The target was a chemotaxis-related protein from Cerasicoccus.

Target sequence: MLTVLFHLGDQSFAIDAECVEIVIPALPLRPVPGAPAFVGGRFEYRGRIIPVIDLGQLIFKHPLNEGLSSRYMLIQYKKPQGGTALLGLWAERVTETLEVSDDMLAEGGVSPPDARYLGRIFTSPDGAIVQCVETSDLLSAEVRDLLFNEPSAKTAP

Starting minibinder: DRIERLKIIVEAYELMDKIYELVYDNDFDEEIAEKLDELWEKLKELLFKSNFDNNEDLAELRGQMEEFKEEVMEQRQ

Structure prediction before any mutation:
């Protein structure tokens, strides 16, 4: 599996490169009123409005500070009701792509119910422990509806 | 093709990050700052174009970034 490695502080993470559309420099964000703290904001990209998740706030409960190495990984996010939407993941550094075989992956232990997106781990060639992130599990149904305006019930015509 | 473009982009970011690290603890030379700005503007232009068939342009820019990193390393030691 090809992965994209990224960083939050001195900790290393990876996501499946197959879901990544592009990685762009961080851009100014507009707030999303009423959203959880880990929703960093939204911006326009090629005529689309894209919400951005502050991964520092989501994972460590500490907001990221905007810096020269700040990146948005734009991922295709599959919705249970069908279709896809772009979701921005704010990271501090995006450093490489790395091929990871299944036999390199180990269980990261028991994930808390609100952190099911924390998947397996592996050791990078330079010896760092890398935490895989399962992008499909990042957002609750409530947050998904808020950000993408999808109804969770079939009461409309 | 998308994966190849992604690899080039990620490599370009790591090159730019390394260049910033090399100049962080030194007097910031105006010529280096202008070149950094030029490389960033070229990268942003390629990333925000509506045309996605730019892998050759991205690979060329990555090469320019690599050459610039080597020049900075030789000057700063």
């Amino acid at each position: 599996m090809l992965t994209v490695l990224f960083h939050l502080g001195d900790q290393s993470f990876a996501i499946d490169a197959e879901c990544v559309e592009i990685v762009i420099p961080a851009l100014p964000l507009r707030p999303v009123p009423g959203a959880p703290a880990f929703v960093g904001g939204r911006f326009e990209y090629r005529g689309r409005i894209i919400p951005v998740i502050d991964l520092g706030q989501l994972i460590f409960k500490h907001p990221l500070n905007e810096g020269l190495s700040s990146r948005y990984m734009l991922i295709q996010y599959k919705k249970p009701q069908g279709g896809t939407a772009l979701l921005g993941l704010w990271a501090e550094r995006v450093t490489e792509t790395l091929e990871v075989s299944d036999d390199m992956l180990a269980e990261g232990g028991v994930s808390p119910p609100d952190a099911r997106y924390l998947g397996r781990i592996f050791t990078s060639p330079d010896g760092a422990i890398v935490q895989c992130v399962e992008t499909s599990d990042l957002l609750s149904a409530e947050v998904r509806d808020l950000l993408f305006n999808e109804p969770s019930a079939k009461t409309a015509p | 093709d998308r994966i190849e473009r992604l690899k080039i982009i990620v490599e370009a970011y790591e090159l730019m990050d390394k260049i910033y690290e090399l100049v962080y603890d030194n007097d910031f030379d105006e010529e280096i700052a202008e070149k950094l700005d030029e490389l960033w503007e070229k990268l942003k232009e390629l990333l925000f174009k509506s045309n996605f068939d730019n892998n050759e342009d991205l690979a060329e820019l990555r090469g320019q970034m690599e050459e610039f990193k080597e020049e900075v390393m030789e000057q700063r030691q």

All structures and binding effects here were computed predictions, not measurements.

The first candidate was R2Y. On the binder's first helix, Arg2 formed a salt bridge with target Glu18, touched Glu21 and hydrogen-bonded to the backbone of Ala17, Glu18 and Val20. The mutation weakened the predicted interaction and was dropped. Tyrosine still bonded to Ala17 and Val20, but lost both glutamates as the binder shifted, suggesting that the positive charge mattered.

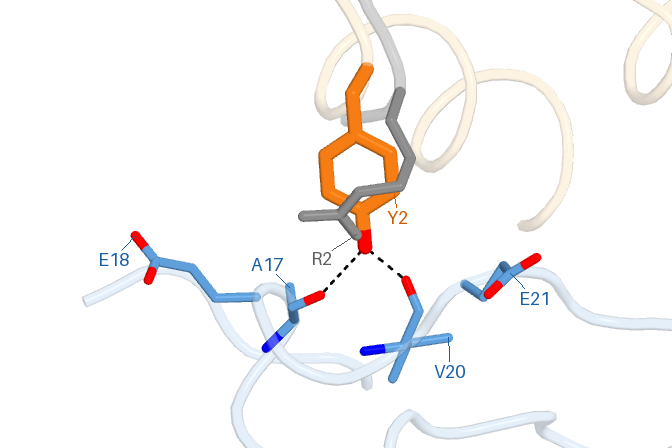
R2Y beside target Ala17, Glu18, Val20 and Glu21, with the old side chain gray, the new one orange and target residues blue. The close-ups each come from a single predicted structure, whose polar contacts are dashed; some don't hold up in repeat predictions, and the text doesn't count them.

Next came Y13R, F48M and F52M. Binder Tyr13 lay against target Val23, Ile24, Pro25 and Arg71, Phe48 met target Ile24, Pro25, Leu27 and Tyr45, and Phe52 had no regular partner. Predicted binding was severely impaired, and the starting design stayed. The variant could not be placed reliably, so repulsion between the new arginine and target Arg71 was only a possible cause.

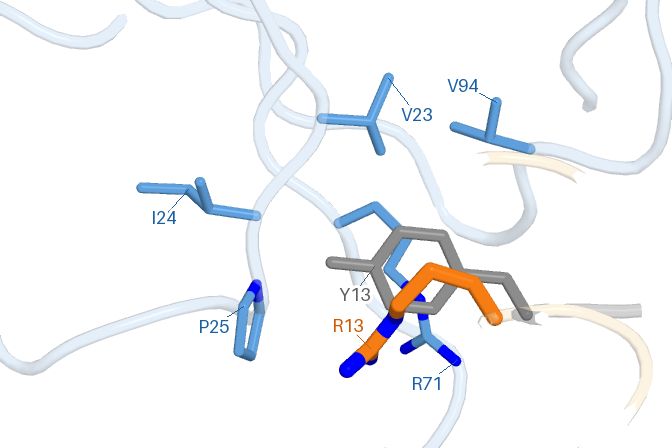
Y13R near target Val23, Ile24, Pro25 and Arg71.

R2F, K7A and F48S changed the binder's salt-bridging Arg2, its Lys7, which rested on target Leu2 and Thr97, and its Phe48, beside target Leu27. In the modelled complex, this variant bound less favorably than the working design. The binder shifted, with Phe2 reaching only target Glu21, Ala7 only Thr97, and Ser48 nothing consistently. Lost charge pairing and lost hydrophobic packing could both have contributed.

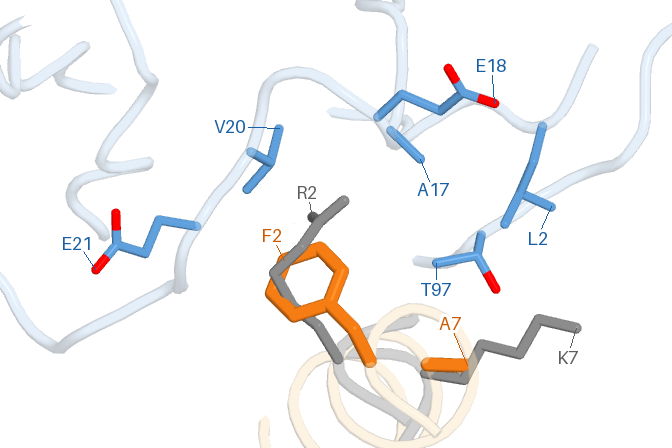
R2F and K7A with target Leu2, Glu18, Glu21 and Thr97.

R2N put a short, neutral amide where arginine had engaged the target from Ala17 to Glu21. Its predicted effect on binding was negative, so Arg2 stayed. Asparagine made no lasting contact, and the repositioned binder lost the hydrogen bond from its Tyr13 to target Val23. Taken with the tyrosine result, this suggested that polarity could not replace arginine's combination of reach and charge.

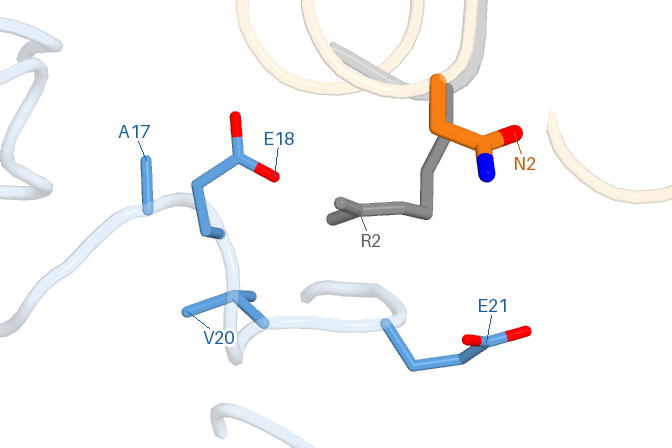
R2N with target Ala17, Glu18, Val20 and Glu21.

Another candidate combined R2A, L6F and Y13F. Binder Leu6 nestled against target Val4, Ala17 and Val20, between the binder's Arg2, at target Glu18, and its Tyr13, which bonded to the target's Val23 backbone. Binding was predicted to deteriorate sharply. No dependable arrangement emerged to show why, though the mutations removed two hydrogen-bonding groups and added bulk between them.

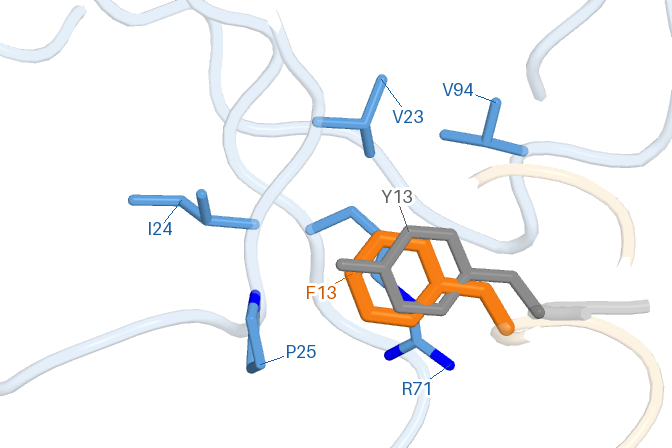
Y13F among target Val23, Ile24, Pro25 and Arg71.

Y20H, K44R and L47Y followed. Binder Tyr20 touched target Leu68, Lys44 touched target Pro25, and Leu47 lay on target Ile22 while its backbone bonded to Tyr45 and Arg46. Relative to the working design, the computed interaction was much weaker. His20 kept its partner, but Arg44 disengaged and Tyr47 sat on target Ile24 and Pro25 without those backbone bonds. The larger ring may have disturbed the seating of the binder's second helix.

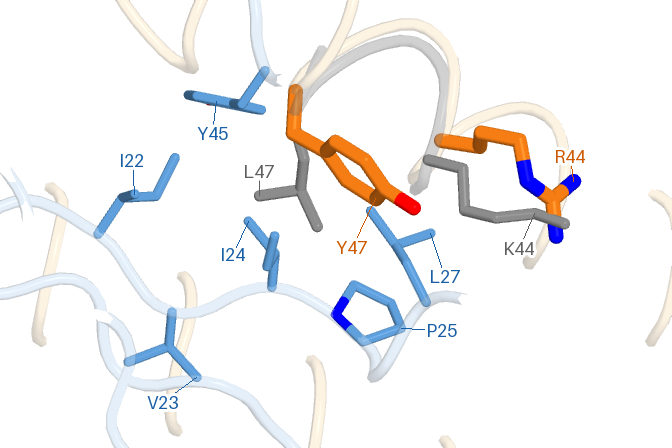
L47Y and K44R with target Ile22, Ile24, Pro25 and Tyr45.

Y13N, A33K and F48L replaced the binder's Tyr13 and Phe48, both against target Ile24 and Pro25, along with its noncontacting Ala33. Predicted binding improved, and this became the working design. Asn13 hydrogen-bonded to target Arg71 and the Val94 backbone and touched Thr95, while Leu48 still covered target Ile24, Leu27 and Tyr45. The new polar contacts were a plausible reason, but no single mutation could be credited.

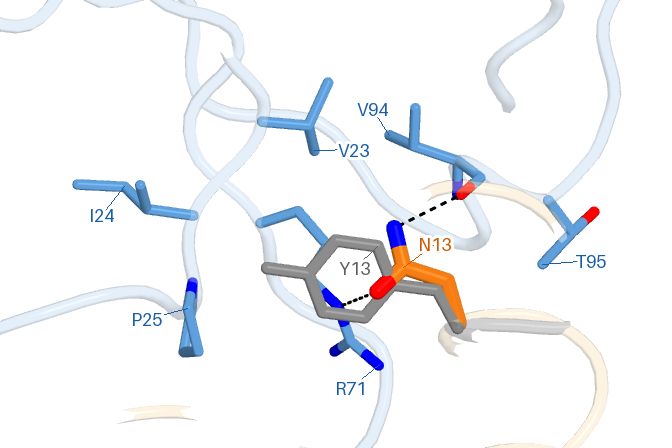
Y13N with target Val23, Arg71, Val94 and Thr95.

On that background came Y20R, S50N and F52L. Binder Tyr20 contacted target Leu68, while in the binder's loop Ser50 grazed target Arg46 and Phe52 leaned on it. The modelled variant bound about as favorably as the working design and was not adopted. Arg20 gained a hydrogen bond to target Leu68's backbone but approached the positive Arg71, and Asn50 settled against target Arg46 as Leu52 drew away. Gains and losses may have cancelled.

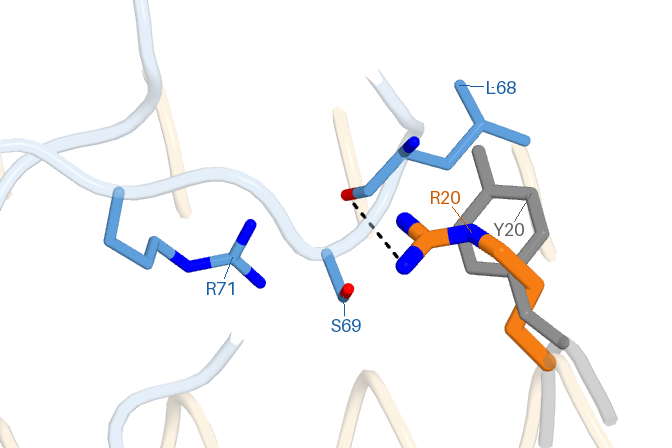
Y20R beside target Leu68, Ser69 and Arg71.

Of the binder residues changed by R5Y, K44E and N51H, only Lys44 had a consistent partner, target Pro25. The computed effect on binding was negative. Glu44 kept that contact and His51 hydrogen-bonded to target Arg46, while binder Arg2 and Leu6 lost some of their hold. The previous candidate had tolerated those same losses, so the contacts did not explain the decline.

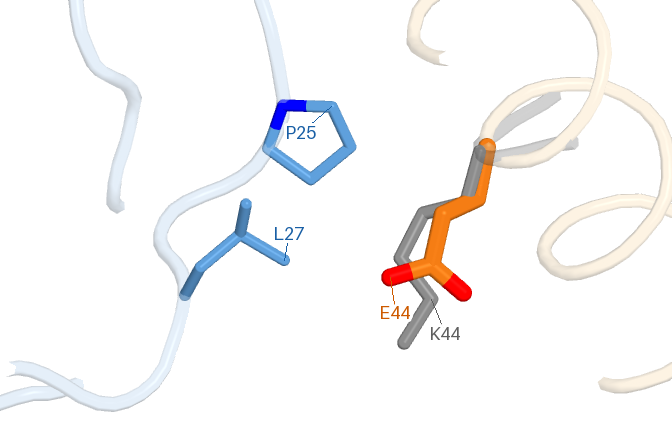
K44E next to target Pro25 and Leu27.

S50G removed the binder loop side chain that had brushed target Arg46. Binding was predicted to improve, and the mutation was carried forward. The Gly50 backbone now hydrogen-bonded to Arg46, and binder Leu47 regained a backbone bond to target Tyr45. Glycine can adopt backbone angles that are difficult for other residues, which probably let the loop fit more closely.

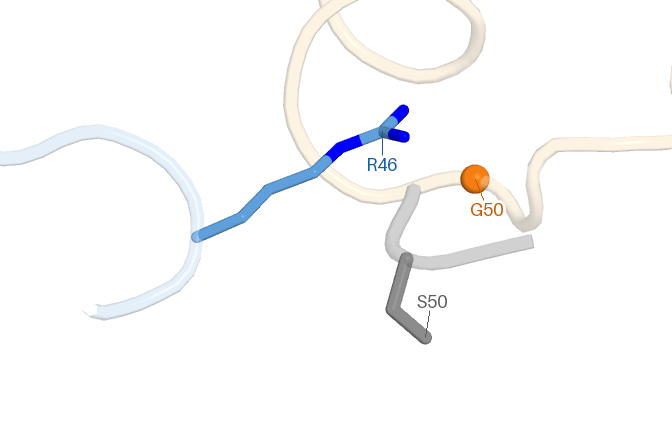
S50G beside target Arg46, with the old binder overlaid on the new pose.

M16L, L43F and M65L exchanged hydrophobic residues across the binder's three helices. Met16 only skimmed target Arg71, and the other two had no persistent target contact. Together the mutations strengthened the predicted interaction, and all joined the working design. None of the new residues steadily touched the target, but binder Leu48 gained a backbone bond to target Arg46, and Phe52 reached target Ile22. Altered packing within the binder may have positioned them better.

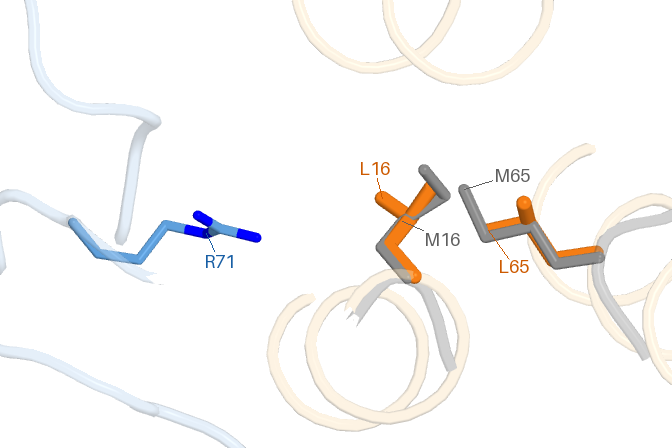
M16L and M65L with target Arg71.

The next candidate carried K7I, E14K and K49Y. Binder Lys7 touched target Leu2 and Thr97, Glu14 touched target Thr95, and Lys49 grazed target Arg46. Predicted binding was essentially preserved, and the working design stayed. Lys14 formed a salt bridge with target Glu96, but Ile7 lost target Thr97, and Tyr49 remained marginal. Lost packing, here and at binder Ile3 and Leu48, may have offset the new charge pair.

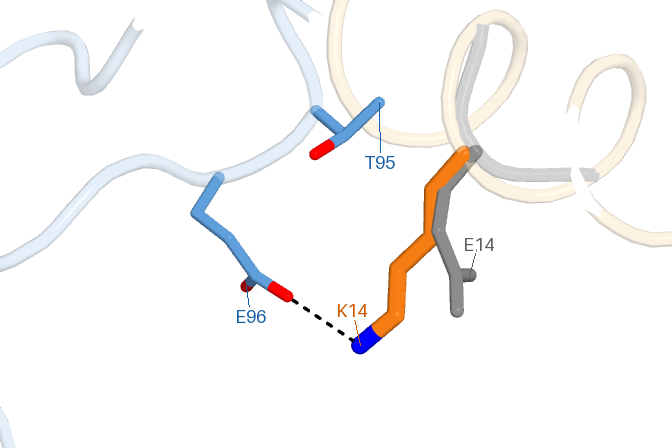
E14K with target Thr95 and Glu96.

E14K appeared again with D29S and F52L. Binder Glu14 still rested on target Thr95, Asp29 had no regular partner, and Phe52 spanned target Ile22 and Arg46. In the model, this variant bound about as well as the working design and was set aside. The bridge to target Glu96 returned, while Leu52 lost target Ile22. The bridge may have been worth little, as is common when charges are already well solvated by water.

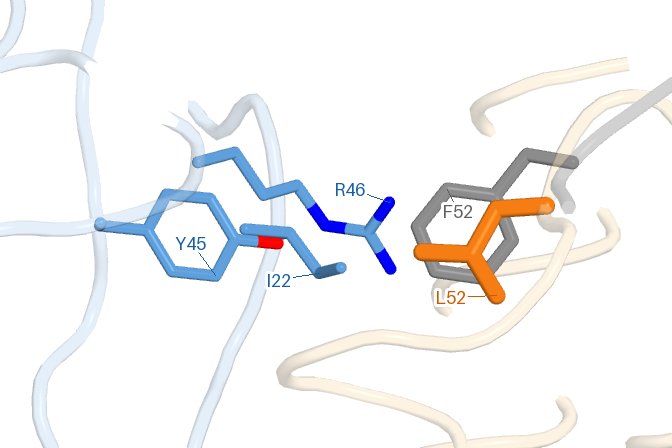
F52L near target Ile22, Tyr45 and Arg46.

R2N, V10Q and L48W came together. Binder Arg2 paired with target Glu18, Val10 lay along target Val94, Thr95 and Glu96, and Leu48 covered target Ile24, Leu27 and Tyr45. The predicted effect was negative. Each new residue hydrogen-bonded to the target backbone, but the Glu18 salt bridge vanished, as did the one between binder Asp17 and target Arg71. Trp48 also lost target Tyr45 and Arg46. The added bonds apparently could not compensate.

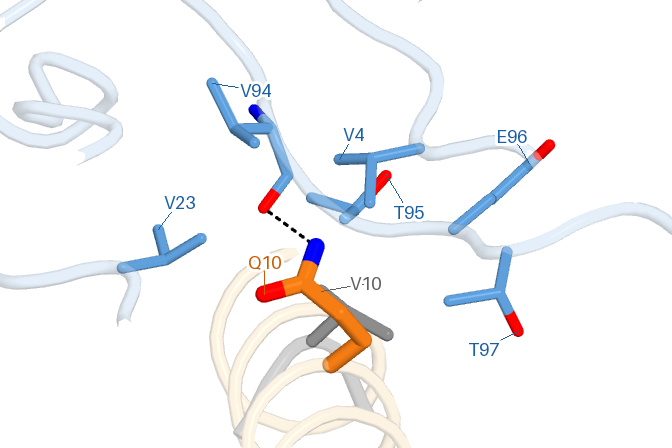
V10Q with target Val23, Val94, Thr95 and Thr97.

I9P, N13K and D17S all fell in the binder's first helix, where Ile9 contacted target Ile22 and Val23, and Asn13 and Asp17 both held target Arg71. Binding was expected to deteriorate greatly, and no trustworthy bound structure was found. Proline may have distorted the helix, while adding lysine and removing aspartate would have made the surface facing Arg71 more positive.

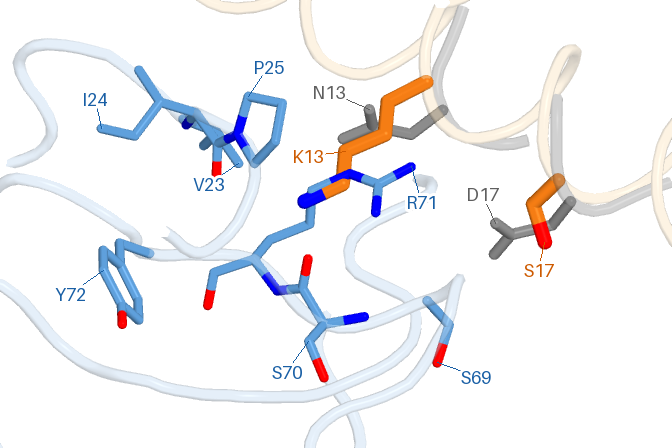
N13K and D17S overlaid on the earlier design's pose, near target Val23, Ser69 and Arg71.

I3G, D17E and L47S changed the binder's Ile3, against target Leu2 and Ala17, its Asp17, paired with target Arg71, and its Leu47, on target Ile22, Ile24 and Pro25. The predicted interaction was far weaker than the working design's. Gly3 lost contact, Glu17 missed the salt bridge despite keeping the charge, and Ser47 retained only target Ile24 and a backbone bond to Tyr45. Reduced hydrophobic contact and a misplaced charge were both plausible causes.

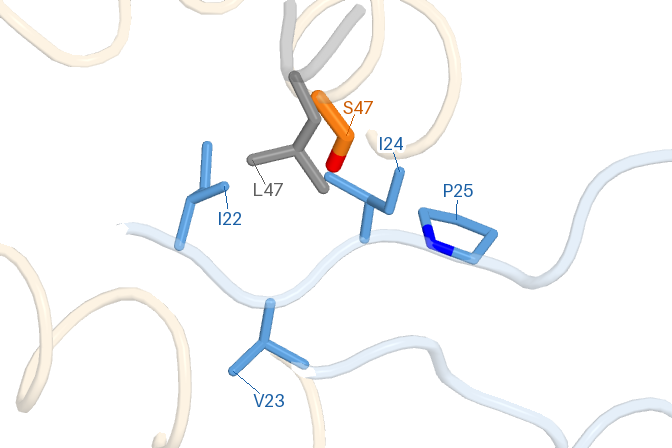
L47S with target Ile22, Val23, Ile24 and Pro25.

The best design overall carried Y13N, M16L, A33K, L43F, F48L, S50G and M65L. Its interface was confidently modelled, and its predicted binding was far better than the starting design's.

Final sequence: DRIERLKIIVEANELLDKIYELVYDNDFDEEIKEKLDELWEKFKELLLKGNFDNNEDLAELRGQLEEFKEEVMEQRQ

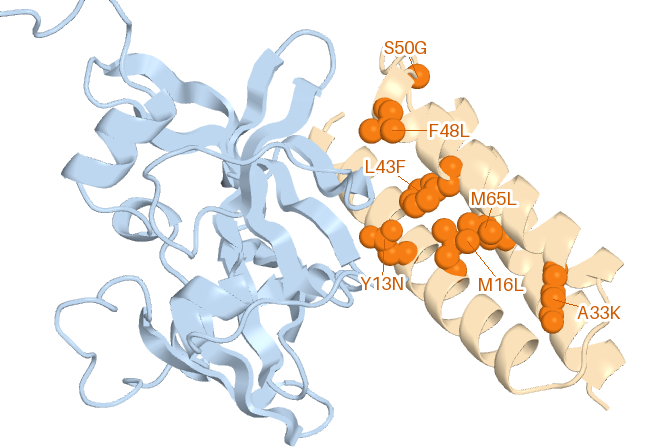
The final complex, with the target pale blue, the binder pale orange and side chains that differ from the start as orange spheres.

For this target, the predictions favored a first helix with two polar anchors. One was binder Arg2, whose long, positive side chain met target Glu18 and the nearby backbone. The other was the short Asn13 and acidic Asp17 facing target Arg71. Between them, the binder's aliphatic Ile3, Leu6, Ile9 and Val10 supplied packing. On the second helix, hydrophobic Trp40, Leu47 and Leu48 covered the target surface around Ile24 and Pro25, and a flexible Gly50 offered its backbone to target Arg46. Binder Leu16, Phe43 and Leu65 were favored as a group, apparently for indirect support.

The clearest change to avoid was replacing binder Arg2, since both single substitutions lowered predicted binding. Combined mutations also argued, less directly, against a positive residue at binder position 13, proline in the first helix, changes to Asp17, and a bulky aromatic or small polar residue at position 47.